The target is a thioredoxin-like fold domain-containing protein from a marine sediment metagenome.

Target sequence: MKPNKVSITIISIPDCPPCDKLKIIIDDLLANNKFLKKYVTEVSIKRFSKKHNEFPVFQIYNNETGNLVYEVIGCYGQATVFWKLIKWIMPNGK

Starting nanobody, numbered sequentially along the chain: EVQLVESGGGLVQAGGSLRLSCVASGITISDNVMAWYRQPPGNERDWVATIYQGMTMEADSVKGRFTVSRDNAKNTLYLQMNSLEPEDTATYYCWDLQNRIWGQGTLVTVSS

Co-folded model of the target and the binder:
């Protein structure tokens, strides 16, 4: 069993302070926990999605399958973001 | 040489308690994401609990009963298991995410 590589997508809009806050949280996590850079291979910001009407949207994709494995809408803290990344990186994290 | 060595497993009656240890050698675990997994007989290895620095997370099936902790001075990871149930019967493994290594496992058997 080996850890998974994942990709992060933030769906945002212009003039969105909580979107900016989420990006800062993710950047700080990756800077302060350098081991995460081995597993979080991409952080993308995408503009406006017709599927979503509240922002930001935080998404985690599994790189091997290409599947969306986690999605949440709104502003949340650094610990929540960290543990969701760890869950989907860890072997057999389901 | 680098290794993780689990100990503290054994036979215990339902409702009892055990404390597992995982001693690391050849590596320092204080800044690592450390985890406990378990493999019930005939099943795949399942996540139990994770610790990173002062933060912990436990699987729903063990929340409130199991506590993961670490003693950095002893380079040792612990799992305190309380209110044990027969379903907790498994080989328990420690895991170091940064170094990508498993321990050898320690068997816990919970009798009814």
């Amino acid at each position: 069993m080996k850890p998974n590589k994942v990709s992060i997508t933030i769906i945002s809009i212009p003039d969105c302070p909580p979107c900016d806050k989420l990006k800062i949280i993710i950047d700080d996590l990756l800077a302060n926990n350098k081991f995460l850079k081995k597993y979080v291979t991409e952080v993308s910001i995408k503009r406006f999605s017709k599927k979503h009407n509240e922002f930001p949207v935080f998404q985690i994709y599994n790189n091997e399958t290409g599947n969306l494995v986690y999605e949440v809408i709104g502003c949340y803290g650094q610990a929540t973001v960290f543990w969701k990344l760890i869950k989907w990186i860890m072997p057999n994290g389901k | 040489e680098v290794q993780l060595v689990e100990s503290g497993g054994g036979l215990v009656q339902a409702g009892g308690s055990l404390r597992l240890s995982c001693v690391a050698s050849g590596i320092t675990i204080s800044d690592n994401v450390m985890a406990w997994y378990r493999q019930p007989p005939g099943n795949e290895r399942d996540w139990v609990a994770t610790i990173y620095q002062g933060m912990t997370m436990e699987a729903d099936s063990v929340k409130g009963r199991f506590t993961v902790s670490r003693d950095n001075a002893k380079n040792t990871l612990y799992l305190q298991m309380n209110s044990l149930e027969p379903e907790d019967t498994a080989t328990y493994y420690c895991w170091d995410l940064q170094n990508r290594i498993w321990g050898q496992g320690t068997l816990v058997t919970v009798s009814s």

All structures and binding outcomes here are predictions from modeled complexes, not measurements.

If I51V+L97Y goes ahead, the running best, for now the starting nanobody, is predicted to remain by far the better binder. In CDR2, I51 only grazes the target's W83, while L97 in CDR3 nestles against the target's P3, F35, Y39 and M90. The variant cannot be placed on the target with confidence. Tyrosine may be too bulky for the leucine's spot, but the effects of the two replacements cannot be separated.

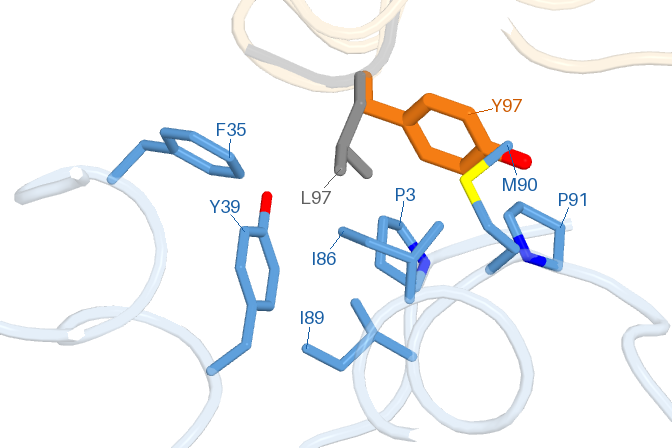
L97Y laid onto the earlier design's pose near the target's P3, F35, Y39 and M90, with the old side chain gray, the new one orange and target residues blue. Each close-up shows one of several predicted models, with close polar atoms joined by dashes; the text goes by what most predictions agree on, which may be fewer bonds.

In this model, Y52M appears to leave the binder much worse at binding the target. Y52, in CDR2, hydrogen bonds to the target's N33 and lies against N33, F35, F82 and W83. Methionine keeps the hydrophobic character but has neither ring nor hydroxyl, which may be why no reliable pose emerges.

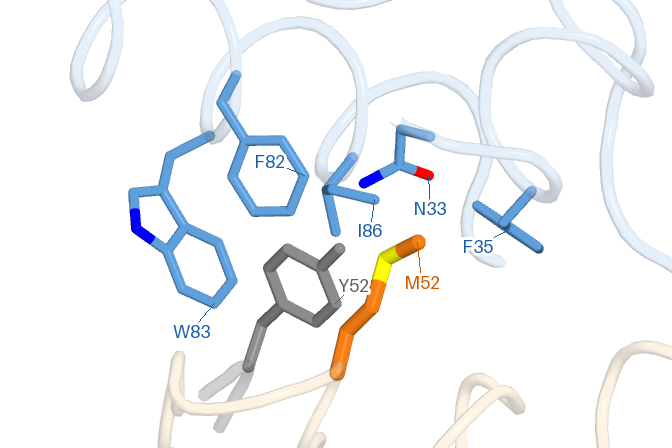
Y52M with the target's N33, F35, F82 and W83.

With L97V in place, the binder is predicted to underperform the running best. Valine is shorter than leucine and probably cannot span the target's P3, F35, Y39 and M90. The modeled pose is too uncertain to show which contacts survive.

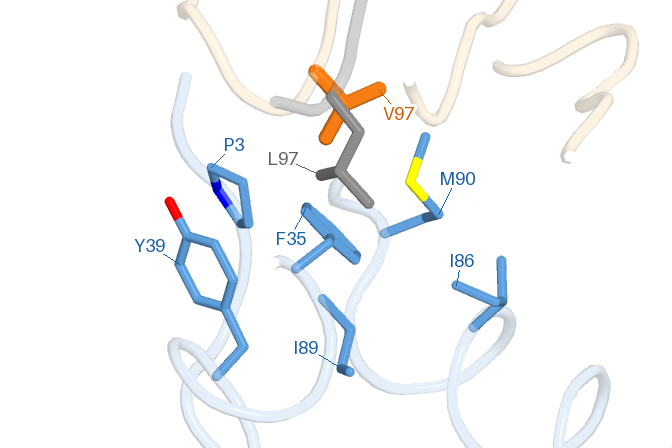
L97V with the target's P3, F35, Y39 and M90.

Carrying A35I+Y52T, the modeled complex appears far less stable than the running best. The binder's A35, in CDR1, just brushes the target's M90, and isoleucine adds bulk there, while threonine removes the ring at 52. There is no dependable pose to inspect. Losing the tyrosine is a plausible cause given Y52M, but A35I could contribute too.

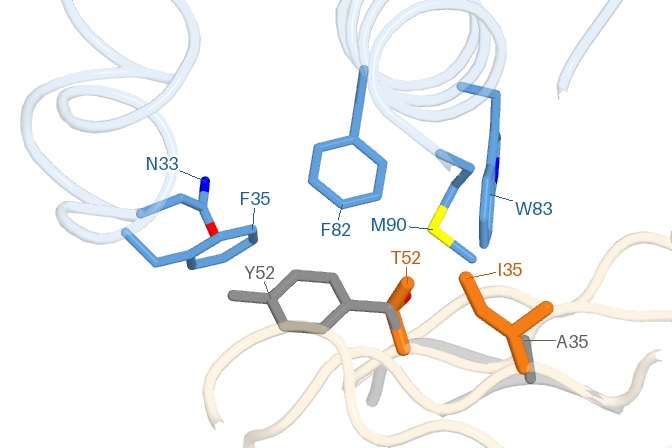
A35I+Y52T laid onto the earlier design's pose, with the target's N33, F35, F82, W83 and M90.

As for Y52R, the binder ends up binding much worse in the prediction, again without a trustworthy pose. Arginine can donate hydrogen bonds and stack on rings, but it brings a flexible, charged side chain to the target's F35, F82 and W83. That cluster seems to prefer a neutral aromatic partner.

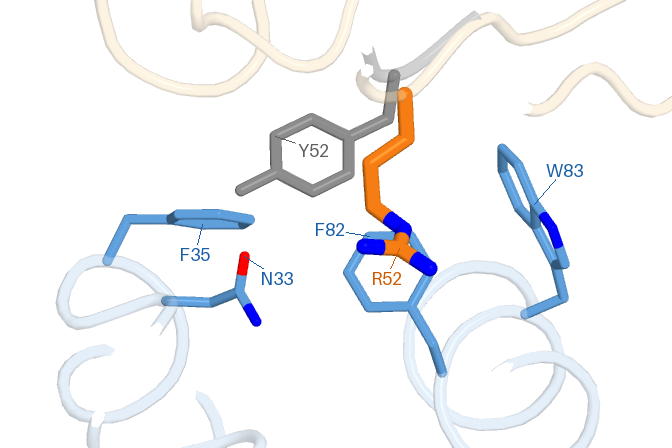
Y52R laid onto the earlier design's pose, beside the target's N33, F35, F82 and W83.

If V33Y goes ahead, the running best is expected to stay far ahead as a binder. The binder's V33, in CDR1, sits against the helical target residues F35 and I86. With tyrosine the model finds no convincing arrangement, suggesting that this spot has room for a compact hydrophobic group but not a large ring.

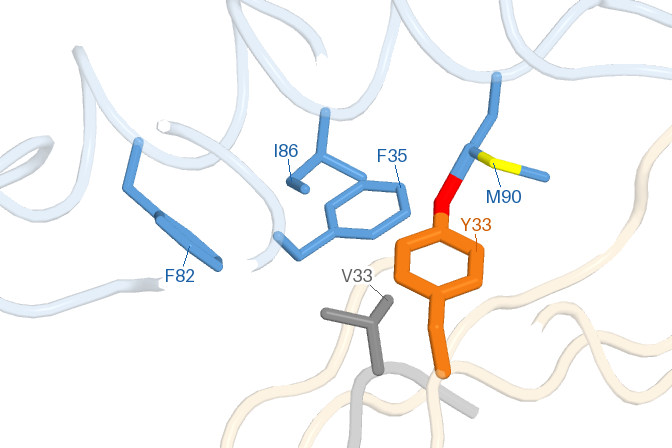
V33Y with the target's F35, F82, I86 and M90.

In this model, G54N+R100E appears to leave the binder better at binding the target. R100, in CDR3, holds a positive charge close to the target's positive K38. E100 instead forms a salt bridge with K38, hydrogen bonds to the target's Y39 and rests on its P3. Position 54 in CDR2 makes no lasting target contact as either glycine or asparagine. Turning repulsion into attraction is the likely explanation, although neither replacement is tested alone. Both are carried forward in the new running best.

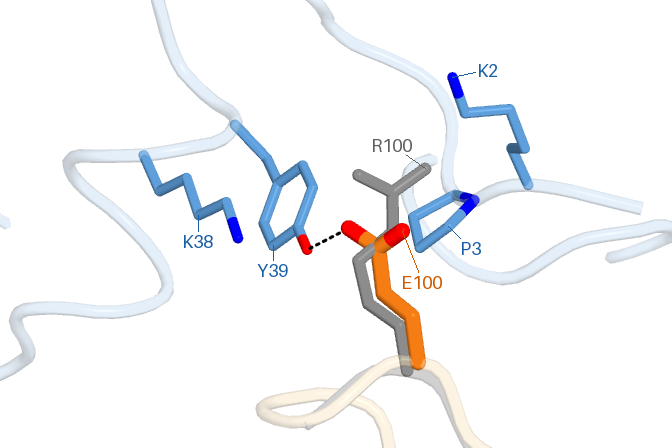
R100E with the target's K2, P3, K38 and Y39.

With L97I in place, the binder is predicted to fall short of the running best. Isoleucine keeps the contacts with the target's F35 and M90 but misses P3 and Y39, and the binder's Y52 also loses touch with F35. The two side chains have the same size, so shape probably matters: isoleucine branches nearer the backbone than leucine does.

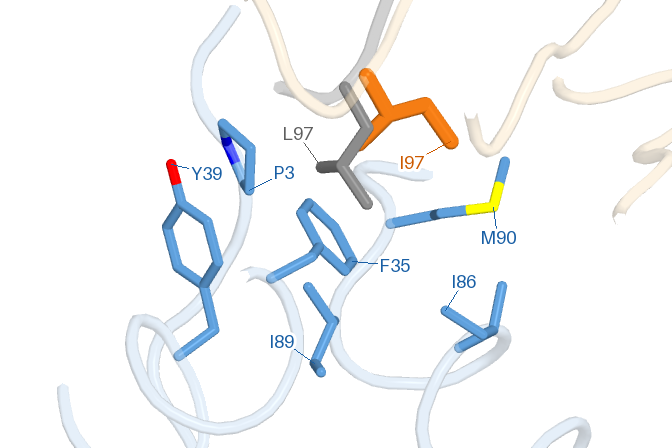
L97I with the target's P3, F35, Y39 and M90.

Carrying W95L, the complex is computed to be far less stable than the running best. W95, in CDR3, lies against P3 and M90, both in target loops. Leucine yields no credible pose, presumably because it cannot supply the broad, flat surface that tryptophan offers these residues.

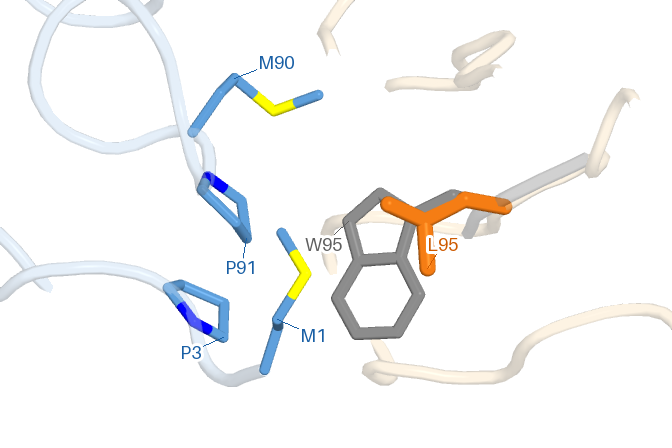
W95L laid onto the earlier design's pose, with the target's M1, P3, M90 and P91.

As for Y52S, the binder ends up with weaker predicted binding. Serine still touches the target's F82, but the hydrogen bond to N33 and the packing on F35 and W83 are gone. Elsewhere, the binder's W95 loses the target's M90, and L97 loses P3 and Y39. New framework contacts, a hydrogen bond from E44 to the target's N92 and packing of W47 on its M90, apparently do not compensate. A hydroxyl without the ring's reach seems insufficient, though the contacts do not explain why serine costs less than methionine or arginine did on the starting design.

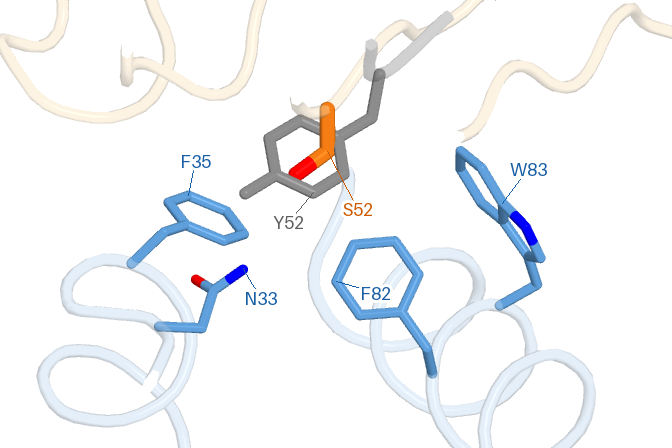
Y52S with the target's N33, F35, F82 and W83.

If Q53L goes ahead, the running best is predicted to be outperformed as a binder of the target. Neither glutamine nor leucine at this CDR2 position keeps up any contact with the target, so the contacts do not explain the gain. An effect on the loop that carries Y52 is conceivable. Q53L joins G54N+R100E in the running best.

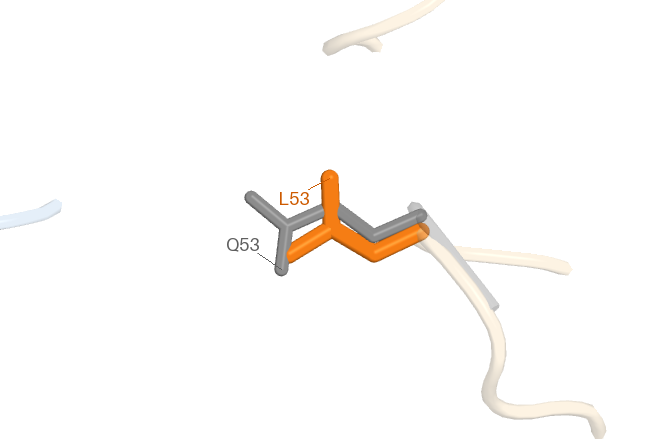
Q53L, with no target residue close enough to be drawn.

In this model, A35Y appears to leave the binder no better or worse at binding the target. Tyrosine presses on the target's M90, which alanine hardly reaches. The binder's W47, Y52 and W102 gain contacts with the target's N92, N33 and M90, respectively. However, its Y37 and W95 lose the target's P91, and R45 loses M1. The extra bulk seems to redistribute the packing without improving it, and the running best keeps its alanine.

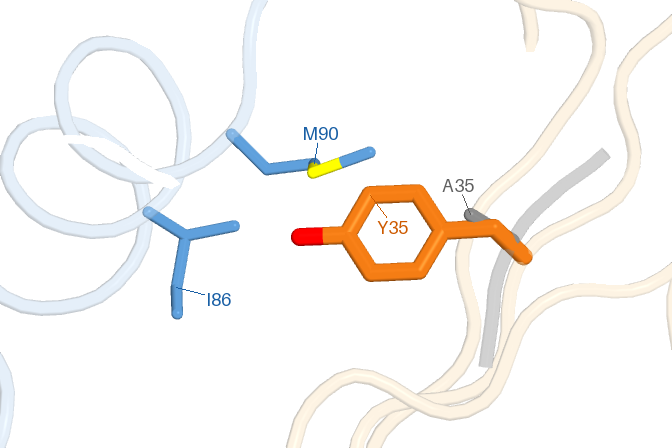
A35Y with the target's I86 and M90.

With L97E in place, the binder is predicted to trail the running best by a wide margin. In the running best, L97 contacts the target's P3, F35 and Y39, and its backbone hydrogen bonds to Y39. The glutamate variant has no well-defined pose. Burying a carboxylate among largely nonpolar side chains is probably costly, even though one seems welcome nearby at 100, where it pairs with the target's K38.

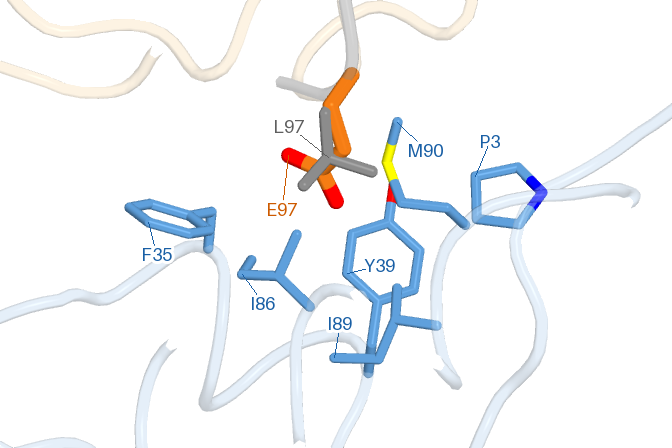
L97E laid onto the earlier design's pose, with the target's P3, F35, Y39 and M90.

Carrying L97V, now on the improved background, the modeled complex appears less stable than the running best. This time the contacts can be read: valine touches the target's F35 and M90 but not P3 or Y39, just as isoleucine does. The binder's Y52 loses F35 and E100 loses P3. A new backbone hydrogen bond between the binder's W47 and the target's N92, plus packing of Y52 on N33 and M55 on F82, does not seem to make up for that. Leucine's reach toward P3 and Y39 again looks important.

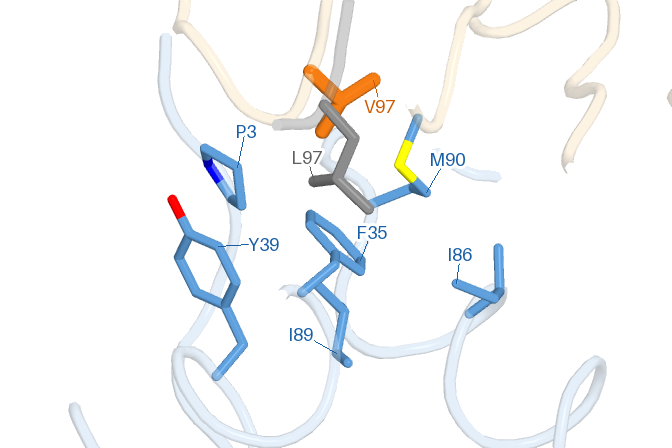
L97V with the target's P3, F35, Y39 and M90.

As for T50E+Q98A, the binder ends up binding worse in the model. Position 50 in CDR2 contacts the target's W83 as either threonine or glutamate. In CDR3, Q98 leans on the target's F35, whereas alanine only skims K38 and Y39. The binder's V33 and L97 pick up the target's M90 and I89, and D46 gains a hydrogen bond to N92. The lost F35 contact, the new charge beside W83, or both could outweigh those gains.

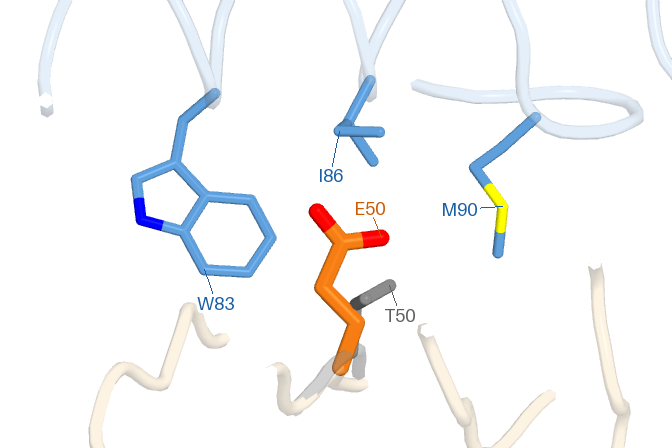
T50E with the target's W83, I86 and M90.

If M57N goes ahead, the running best is predicted to be outperformed by a large margin. Asparagine at this CDR2 position touches the target's W83, just as methionine does. The differences lie elsewhere: the binder's Y52 gains packing on the target's N33, M55 on F82, and L97 on I89. A shorter, polar side chain may let the neighboring residues settle more closely, but similar contacts appear in variants that fare no better, so they do not fully explain the gain. M57N is kept.

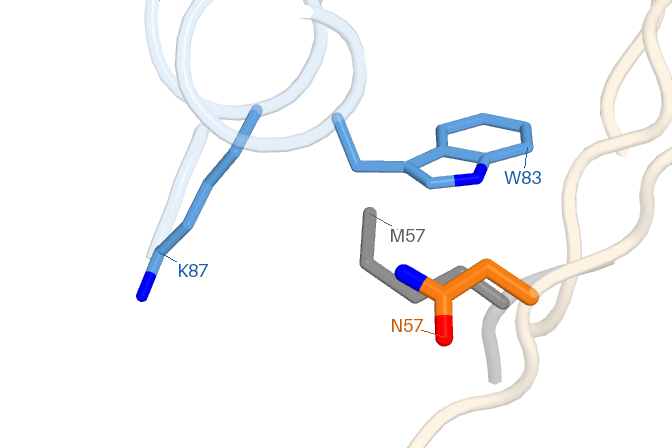
M57N with the target's W83 and K87.

The best design overall carries Q53L+G54N+M57N+R100E. It has a confidently modeled interface and is predicted to bind far better than the starting nanobody.

Final sequence: EVQLVESGGGLVQAGGSLRLSCVASGITISDNVMAWYRQPPGNERDWVATIYLNMTNEADSVKGRFTVSRDNAKNTLYLQMNSLEPEDTATYYCWDLQNEIWGQGTLVTVSS

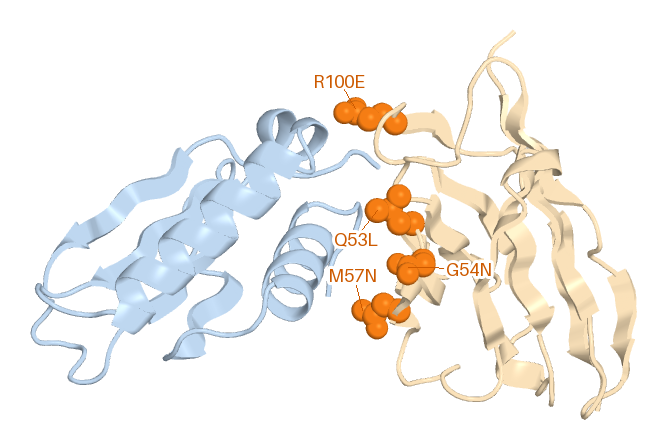
The whole final complex, with the target pale blue, the binder pale orange and the side chains that differ from the start as orange spheres.

The predictions favor a binder that fits closely over the target's hydrophobic residues, with a few well-placed polar partners. They favor tyrosine at 52 for the target's N33, F35 and F82, leucine at 97 for P3, F35, Y39, I89 and M90, tryptophan at 95 for P3, M90 and P91, and a compact valine at 33 for F35 and I86. Around that core, the binder's T50, M55 and N57 cover the target's W83, with asparagine preferred to methionine at 57, and Q98 rests on F35. The framework residues Y37, R45 and W102, never varied here, hydrogen bond to the target's P91, N92 and M1.

Opposite the target's K38, the models appear to prefer glutamate to arginine at 100, though that evidence includes G54N. Leucine at 53 helps without a visible contact, and extra bulk at binder position 35 brings no clear benefit. The predictions argue against removing the rings at 52 or 95, putting a large ring at 33, combining T50E with Q98A, or giving 97 a charged or beta-branched side chain.